# Nanobody substitutions against an Fe/B12 periplasmic-binding domain

The site posed a problem of mixed chemistry: tryptophan, methionine, valine and proline side chains lay among backbone polar groups and acidic residues. A binder had to cover the hydrophobic surface without leaving buried polar groups short of partners. The target was an Fe/B12 periplasmic-binding domain-containing protein from a marine sediment metagenome, and the binder was a nanobody. All structures and outcomes here were computed rather than measured, and experiments might show something different.

Target sequence: MEKIIELEPDLILTLKGMEEAVKEFENFGIAVYTLDANKIENVLEDIEEIGQLTNRVEKAEELTSEMQEKIDEIKTLVADVSDEEKPKVFYMVWNEPIMSAGKGTFINNLIEQVNGINIVAYDDLEGWLVYSLEKLIEHNPDVIIAPKSLAPTSGTITADERFSSIKAVLENRVVVVDDDPVSRIGPRIVEGFKQIAQALYPDIEF

Starting nanobody: EVQLVESGGGLVQAGGSLRLSCVASGITIGGNLLAWYRQPPGNERDWVATIFQGDTNYADSVKGRFTVSRDNAKNTLYLQMNSLEPEDTATYYCWDRYYKIWGQGTLVTVSS

Co-folded model of the target and the binder:
């Protein structure tokens, strides 16, 4: 069972690409609205808009205020990271083929919000796309992040000989993040942002 | 009870077209990472095409000839295969990353 942002018992919010996972709730008479956001601030705006459309403004603003506060705490902790200290990051959404997140994706927005350098976006590539192993090795990222749906443990990536020379693998900076669709969208988005921040800056307590 | 069932394979002459279907039951497909793979006779399974959150990607060997698409109302993933070549002969499988399941495959044979 998937976790959803709940404004009221009869109303559920979901993210674009997760609509099918929540479709069974409609069979119980629960209204489902889809958030279509490529940036974290747009998610907050969408929640407030839906609150207005469904006459749940106060609950929506309470939720977005709580989310914004936590987001700001995370961003403040990394605000002073110098350009030389910005980690190079590769988000591996799939490994056969190697796929990643470029410009215009939600994941890229999260990485940039915590002063990470997304090597795929640095190559000026857009969307969810197949990425060259040669370019991945050439960029030699400091951190590889992978969702649990690809990698139940970092071993899925660290044991793969294709990646054995990459700095992130050699220095044990392959970090698995939770992408369980059973999580509530509001807490999931904030927890996901925190996990990405922690993956980039292991010595900061978020 | 969760399964993916491929269909639409068969014998076709080079230059012809086929449309493969992958019908999901017990689950709802959607914006999940969905993919087609193929296994040529005597070879390992190769990636063909992926659809994820509206973005499609194709193996170089099929670009411009194959199109992956999804019909949520029919809970079905499609692969339109045009300008088929004998090298496209394989058993074609669909894959859903979220549910981590394969279909049983559908055989495509392309004769010269």
């Amino acid at each position: 069972m998937e976790k959803i942002i709940e404004l009221e018992p009869d109303l559920i919010l979901t993210l674009k690409g997760m609509e099918e996972a929540v479709k069974e709730f409609e069979n119980f008479g629960i209204a489902v609205y889809t958030l279509d956001a490529n940036k974290i601030e747009n998610v907050l705006e969408d929640i407030e808009e839906i609150g207005q459309l469904t006459n749940r403004v106060e609950k929506a603003e309470e939720l977005t205020s709580e989310m914004q506060e936590k987001i700001d705490e995370i961003k403040t902790l990394v605000a002073d990271v110098s350009d030389e200290e910005k980690p190079k990051v590769f988000y591996m959404v799939w490994n056969e083929p190697i796929m990643s997140a470029g410009k215009g994706t939600f994941i890229n927005n999260l990485i940039e919000q915590v002063n990470g350098i997304n090597i795929v976006a640095y190559d000026d590539l857009e969307g969810w796309l197949v990425y060259s192993l040669e370019k991945l090795i050439e960029h030699n990222p400091d951190v590889i992040i992978a969702p649990k749906s690809l990698a139940p443990t970092s071993g899925t990536i660290t044991a793969d000989e294709r990646f054995s020379s990459i700095k992130a693998v050699l220095e044990n900076r392959v970090v698995v993040v939770d992408d369980d669709p059973v999580s509530r969208i509001g807490p999931r988005i904030v927890e996901g942002f925190k996990q990405i921040a922690q993956a980039l800056y292991p010595d900061i307590e978020f | 009870e969760v399964q993916l069932v491929e269909s639409g394979g068969g014998l076709v002459q080079a230059g012809g077209s086929l449309r493969l279907s992958c019908v999901a039951s017990g689950i709802t497909i959607g914006g999940n990472l969905l993919a087609w793979y193929r296994q040529p006779p005597g070879n390992e399974r190769d990636w063909v095409a992926t659809i994820f959150q509206g973005d499609t990607n194709y193996a170089d060997s099929v670009k411009g000839r194959f199109t992956v698409s999804r019909d949520n109302a029919k809970n079905t993933l499609y692969l339109q295969m045009n300008s088929l070549e004998p090298e496209d002969t394989a058993t074609y499988y669909c894959w859903d990353r979220y549910y981590k399941i394969w279909g049983q495959g559908t055989l495509v044979t392309v004769s010269s």

Residues were numbered sequentially along each chain, without an antibody numbering scheme. Each candidate was made from and compared with the reference, meaning the best design up to that point, initially the starting nanobody.

1. D55T replaced a CDR2 aspartate that lay against target Gly127 and Trp128 and hydrogen-bonded to the Trp128 backbone. The substitution was predicted to be very harmful and was dropped. No reliable bound arrangement emerged, so threonine's contacts were unknown. A side chain branched close to the main chain may have been unable to reproduce the aspartate's hydrogen bond.

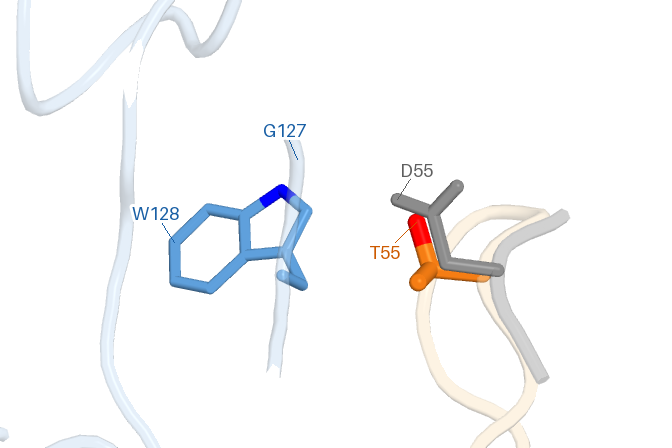
D55T beside target Gly127 and Trp128, with the old side chain in gray, the new one in orange and target residues in blue. Each close-up shows one of several predicted models, with close polar atoms joined by dashes; the description keeps to bonds found in a majority of the models.

2. T28N and Y98M changed CDR1 and CDR3 together. Binder Thr28 had only grazed target Glu20 and Lys23, while binder Tyr98 had rested on target Pro181. This candidate was a better predicted binder and became the reference. Asn28 settled against target Met18 and Ala21, and Met98 against target Asp179. The flexible methionine may have fitted this edge of the site more easily than a rigid ring, but this comparison could not separate the two substitutions.

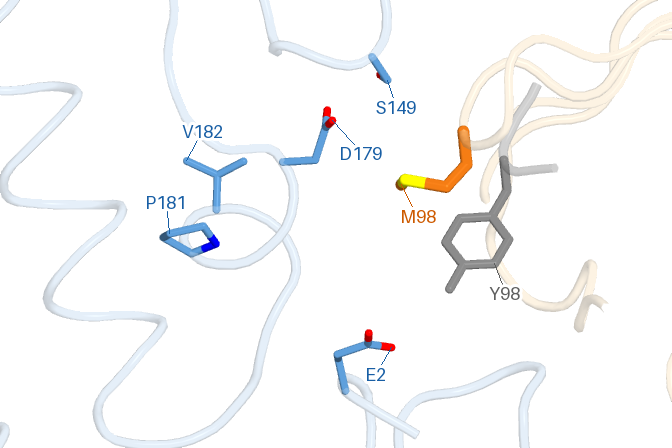
Y98M near target Ser149, Asp179 and Pro181.

3. F52T removed a CDR2 ring that sat against target Val93 and Trp128. It was computed to be strongly unfavorable, and the reference stood. The nanobody could not be placed on the target with confidence. A small, polar threonine probably offered too little surface to cover these hydrophobic side chains.

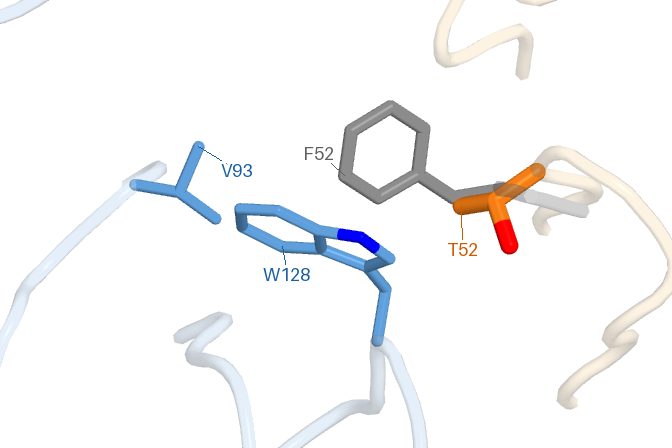
F52T with target Val93 and Trp128.

4. Y99H altered a CDR3 tyrosine that had no consistent contact with the target. The result was a poorer predicted binder, so tyrosine stayed. Histidine made no lasting contact either, while binder Leu33 lost its packing against target Val93. An indirect effect on loop shape was possible, but the contacts at the substituted position did not explain the result.

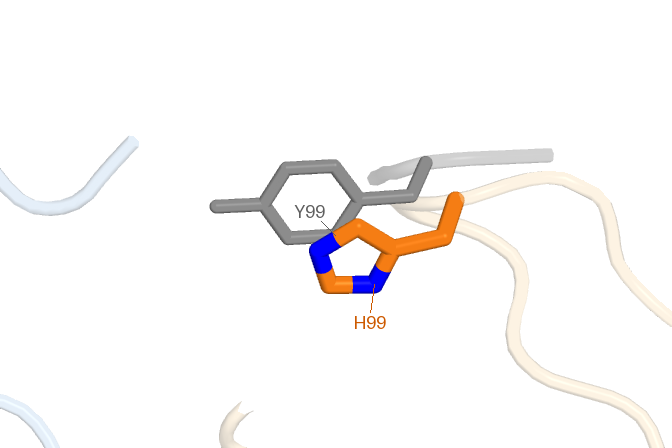
Y99H, with no target residue near enough to be drawn.

5. L33F and N57Y were made together. In CDR1, Leu33 had touched target Val93. In CDR2, Asn57 had hydrogen-bonded to the backbone of target Trp128 and Val130 and lain against Leu129 and Val130. The pair was predicted to be harmful and was not kept. In a shifted pose, Phe33 met target Trp94 and Met99, while Tyr57 met target Met99 and Trp128, keeping only the Trp128 backbone bond. Binder Asp55 lost its own backbone bond, and target Met99 now touched binder Phe52 instead of Thr50. The larger rings may have pushed CDR2 out of register.

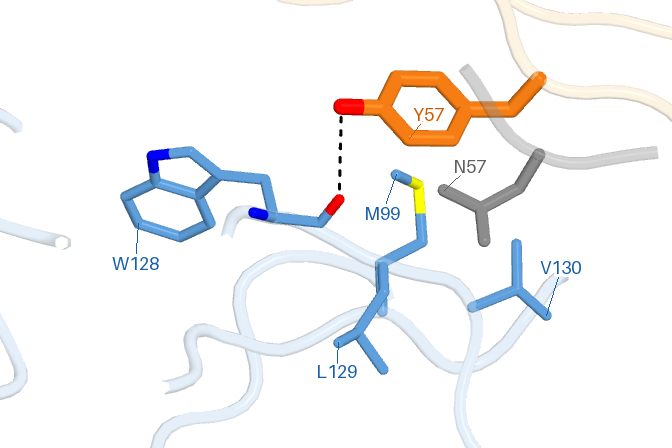
N57Y among target Met99, Trp128, Leu129 and Val130.

6. F52L put an aliphatic side chain in place of the binder ring that contacted target Val93 and Trp128. The substitution was computed to be unfavorable, and phenylalanine was retained. Leucine reached the same target residues, so the difference presumably lay in the quality of the packing. A flat aromatic ring could offer tryptophan a broader surface than a branched chain could.

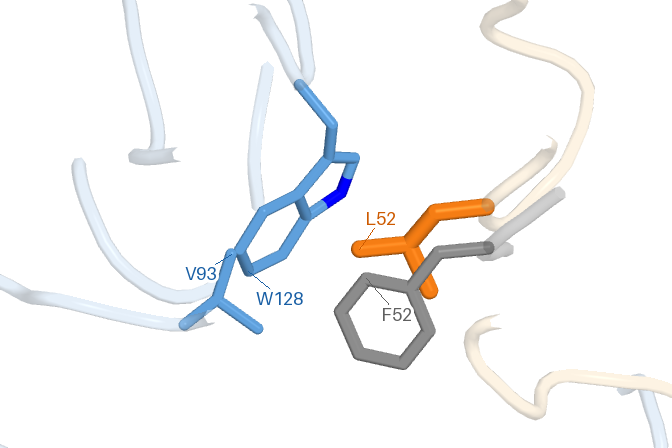
F52L against target Val93 and Trp128.

7. K100L replaced a CDR3 lysine that hydrogen-bonded to the backbone of target Lys148 and leaned on Ser149. This made a poorer predicted binder, which was set aside. Leucine touched target Trp94 and Ser149, but its side chain could not donate a hydrogen bond. Binder Leu33 moved from target Val93 to Met99, binder Phe52 also left Val93, and binder Gln53 lost its packing on target Trp128. The new hydrophobic contacts apparently did not make up for these losses.

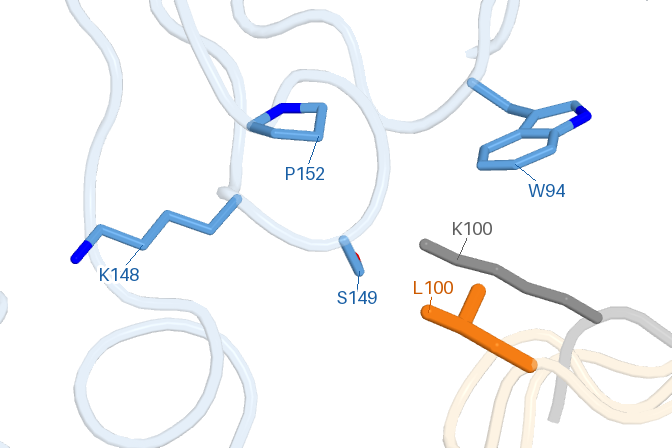
K100L near target Trp94, Lys148 and Ser149.

8. G31D and D55G added an aspartate to CDR1 and removed one from CDR2. Gly31 had brushed target Lys3, and Asp55 had contacted target Gly127 and Trp128, bonding to the latter's backbone. Together they were computed to be highly unfavorable, and neither was carried forward. Asp31 found no stable partner, and Gly55 scarcely reached target Trp128. Loss of the backbone bond was a plausible cause, consistent with candidate 1, although G31D could have contributed.

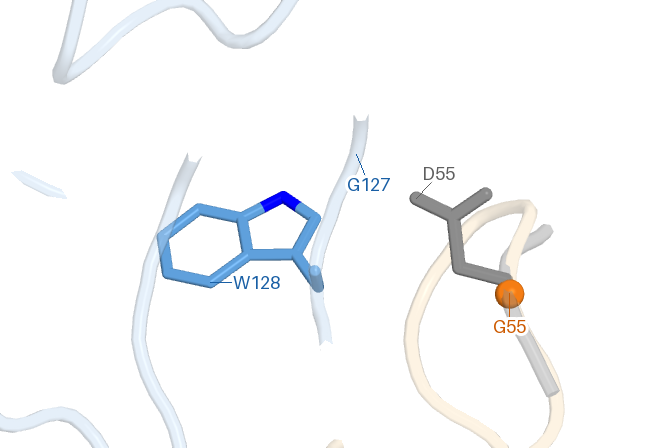
D55G beside target Gly127 and Trp128.

9. L33M and N57L replaced the binder leucine next to target Val93 and the asparagine bonded to the backbone of target Trp128 and Val130. The candidate was a much poorer predicted binder, leaving the reference unchanged. Met33 touched target Val93 and Met99, and Leu57 lay against target Met99, Trp128 and Leu129 without hydrogen bonds. Binder Trp47 also reached Met99, but binder Phe52 and Asp55 lost target Val93 and Gly127, respectively. Covering the target strand without satisfying its backbone was probably costly, though neither substitution was tested alone.

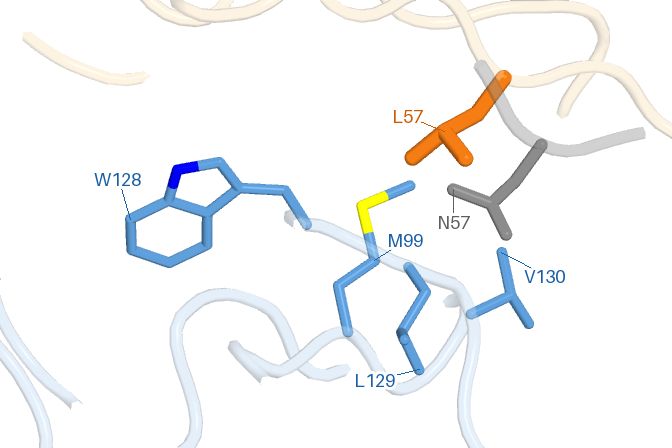
N57L among target Met99, Trp128, Leu129 and Val130.

10. T50V exchanged a hydroxyl for a methyl group on a CDR2 residue that rested against target Met99. The change was predicted to be helpful, and this candidate became the reference. Valine kept that contact and added target Pro97, probably because a fully nonpolar side chain of similar size better suited the proline and methionine surface. The gain came even though binder Leu33 lost target Val93 and the binder's framework Asp46 approached the similarly charged target Glu96.

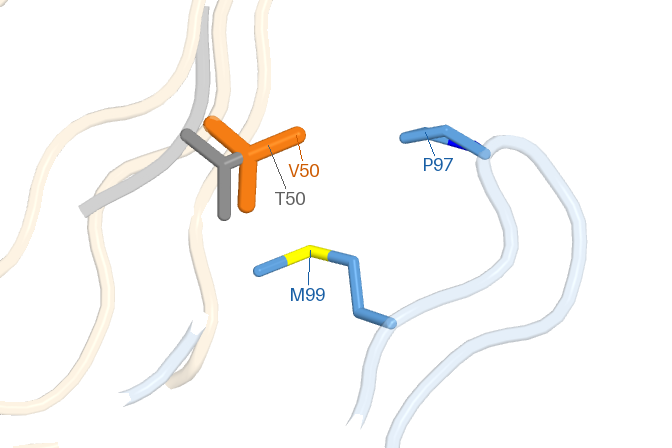
T50V with target Pro97 and Met99.

11. Q53E and R97K changed CDR2 and CDR3. Gln53 had lain against target Trp128. Arg97 had packed against target Trp94 and Ser149 and hydrogen-bonded to Ser149 and the Val93 backbone. Predicted to be very harmful, the pair was discarded. Glu53 still touched target Trp128, but the pose moved, and Lys97 bonded instead to the backbone of target Leu150 while touching Leu150 and Trp94. Binder Met98 also reached Leu150, whereas binder Phe52 and Lys100 lost target Val93 and Ser149, respectively. Lysine probably could not bridge the same partners as arginine's broad guanidinium group, although the new negative charge may also have mattered.

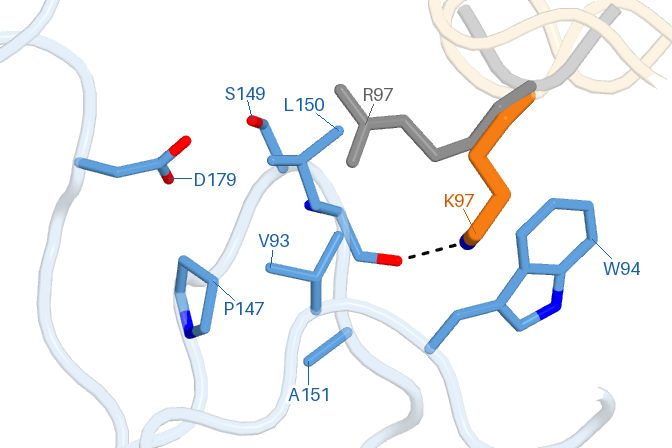
R97K near target Val93, Trp94, Ser149 and Leu150.

12. N28T restored the original CDR1 threonine where asparagine, in the current reference, only skimmed target Glu20 and Ala21. The reversal was predicted to be harmless but offered no clear gain, so Asn28 remained. Threonine made no persistent contact. This position seemed to matter little, which suggested that Y98M had supplied the gain in candidate 2, though the background now also included Val50.

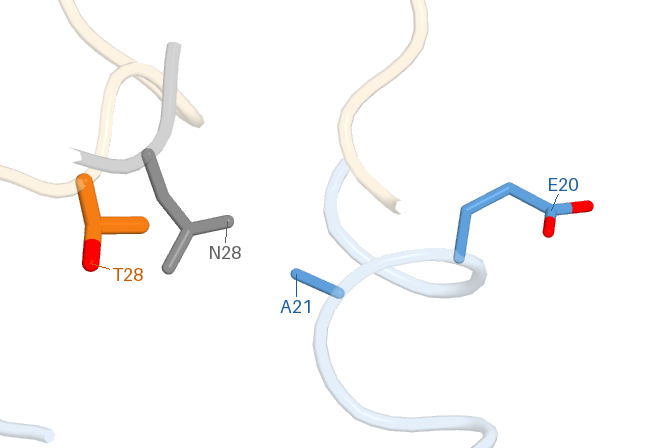
N28T near target Glu20 and Ala21.

13. N28T and V50T restored two starting residues at once. Binder Asn28 had been at the fringe of target Glu20 and Ala21, and binder Val50 had covered target Pro97 and Met99. The combination was computed to be unfavorable and was not adopted. The nanobody shifted, with Thr28 touching target Met1 and Thr50 keeping only Met99. Binder Leu33 regained target Val93, and binder Asp46 drew away from target Glu96. Because N28T alone had been neutral, the cost most likely came from losing valine's nonpolar packing.

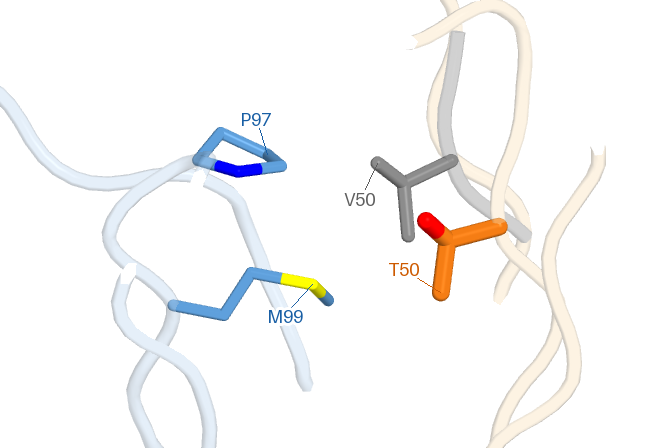
V50T with target Pro97 and Met99.

14. G30I added a branched side chain at a CDR1 glycine that lightly touched target Gly17 and Met18. Predicted binding was essentially unchanged, and the reference was kept. Isoleucine made a firmer contact with target Met18, but this patch may have been too peripheral for extra packing to count.

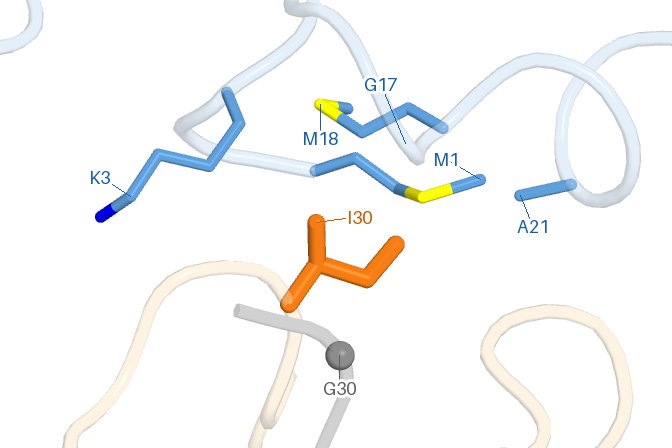
G30I near target Gly17, Met18 and Ala21.

15. G30L placed leucine at the same binder glycine, on the margin of target Gly17 and Met18. It was computed to be about neutral, and glycine stayed. Leucine reached target Leu15 and Met18. As with isoleucine, there appeared to be room for a hydrophobic side chain but little reward for adding one.

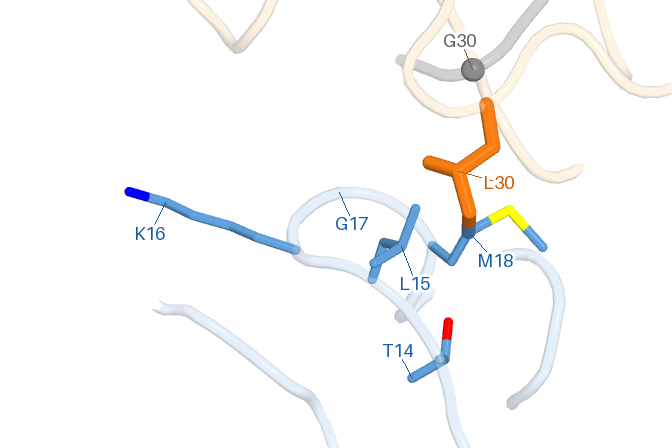
G30L near target Leu15, Gly17 and Met18.

16. G30Y and N57V replaced the binder glycine near target Gly17 and Met18 and the asparagine that bonded to the backbone of target Trp128 and Val130. A far poorer predicted binder resulted, and both were dropped. Tyr30 rested on target Met18, and Val57 touched target Met99 and Val130 with neither backbone bond. The earlier tolerance at binder position 30 made N57V the likelier cause, although tyrosine there was never tested alone.

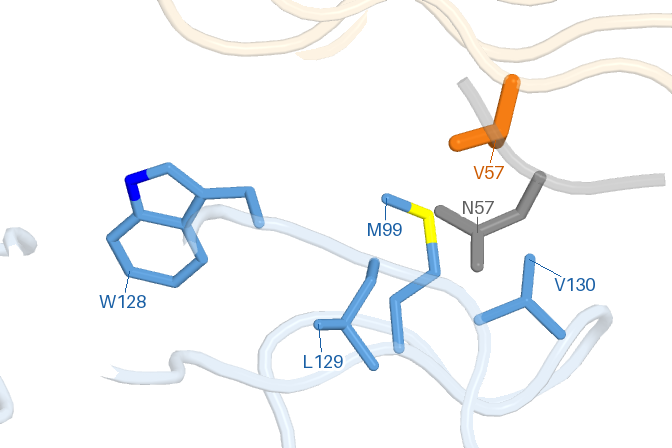
N57V among target Met99, Trp128, Leu129 and Val130.

17. R97Y replaced the CDR3 arginine that lay along target Trp94 and linked the Val93 backbone and Ser149 through hydrogen bonds. This substitution was computed to be strongly unfavorable, so arginine was retained. Tyrosine kept only the Trp94 packing. Target Trp94 lost its hydrogen bond with binder Tyr37 and its contact with binder Leu33, and target Val93 lost binder Phe52. New contacts from binder Leu33, Met98 and Lys100 to target Met99, Leu150 and Trp94, respectively, did not compensate. Arginine's reach and hydrogen bonding probably helped organize the surrounding interface.

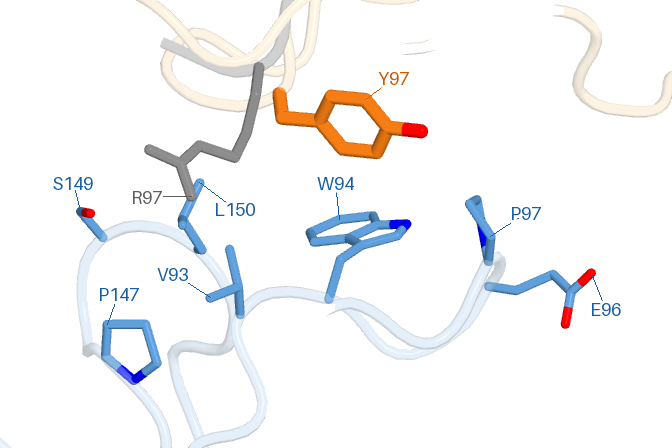
R97Y near target Val93, Trp94 and Ser149.

18. F52V put a short, branched side chain where the binder's phenylalanine met target Val93 and Trp128. It was predicted to be harmful, and the reference held. Valine touched target Trp94, Met99 and Trp128 but no longer Val93. Taken with the leucine and threonine results, this suggested that smaller nonpolar residues could partly stand in for the ring, while a small polar one did so much less well.

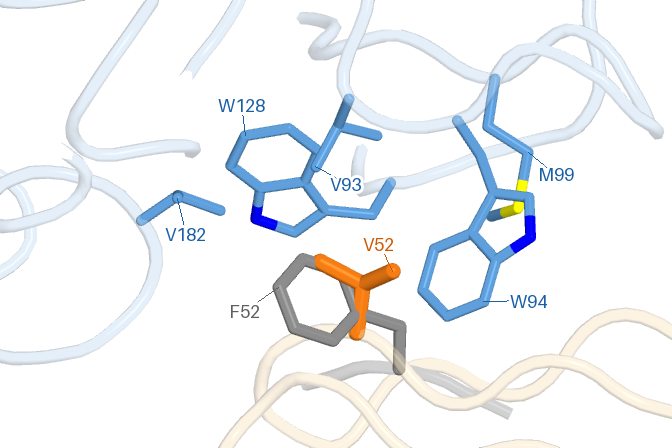
F52V among target Val93, Trp94, Met99 and Trp128.

The best design overall was candidate 10, which carried T28N, T50V and Y98M. It was a far better predicted binder than the starting nanobody, and its interface was modelled with confidence.

Final nanobody: EVQLVESGGGLVQAGGSLRLSCVASGINIGGNLLAWYRQPPGNERDWVAVIFQGDTNYADSVKGRFTVSRDNAKNTLYLQMNSLEPEDTATYYCWDRMYKIWGQGTLVTVSS

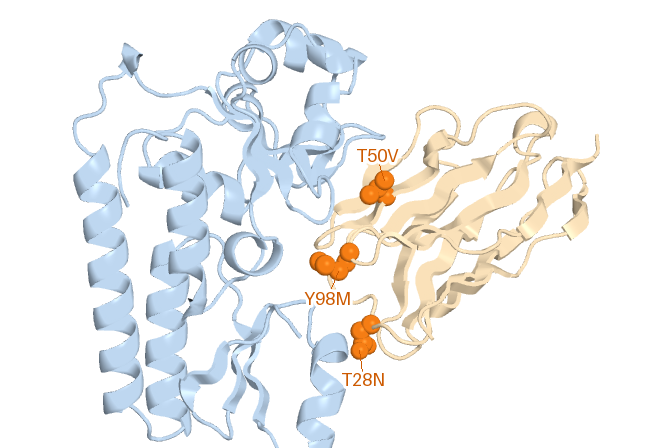
The whole final complex, with the target in pale blue, the binder in pale orange and the side chains changed by T28N, T50V and Y98M as orange spheres.

The predictions favored a binder that surrounded target Trp94 and Trp128 while hydrogen-bonding to the nearby backbone. Binder Leu33, Trp95 and Arg97 packed around Trp94, and framework Tyr37 bonded to it and to the backbone of target Glu96. Binder Phe52, Gln53 and Asp55 lay against Trp128, while framework Trp47 covered target Pro97 and Val130. Among the binder positions varied, the preferred packing came from an aromatic ring at 52, a small nonpolar valine at 50 and, less certainly, methionine at 98. The preferred polar residues were Asp55, Arg97, Lys100 and probably Asn57, which was only ever replaced alongside another substitution.

Binder positions 28 and 30 tolerated the single substitutions tried in the final background without benefit, whereas Tyr99 was preferred to histidine despite lacking a steady contact. Above all, the predictions argued against shrinking binder Phe52 and against giving up side chains that hydrogen-bonded to the target's backbone in exchange for more hydrophobic contact.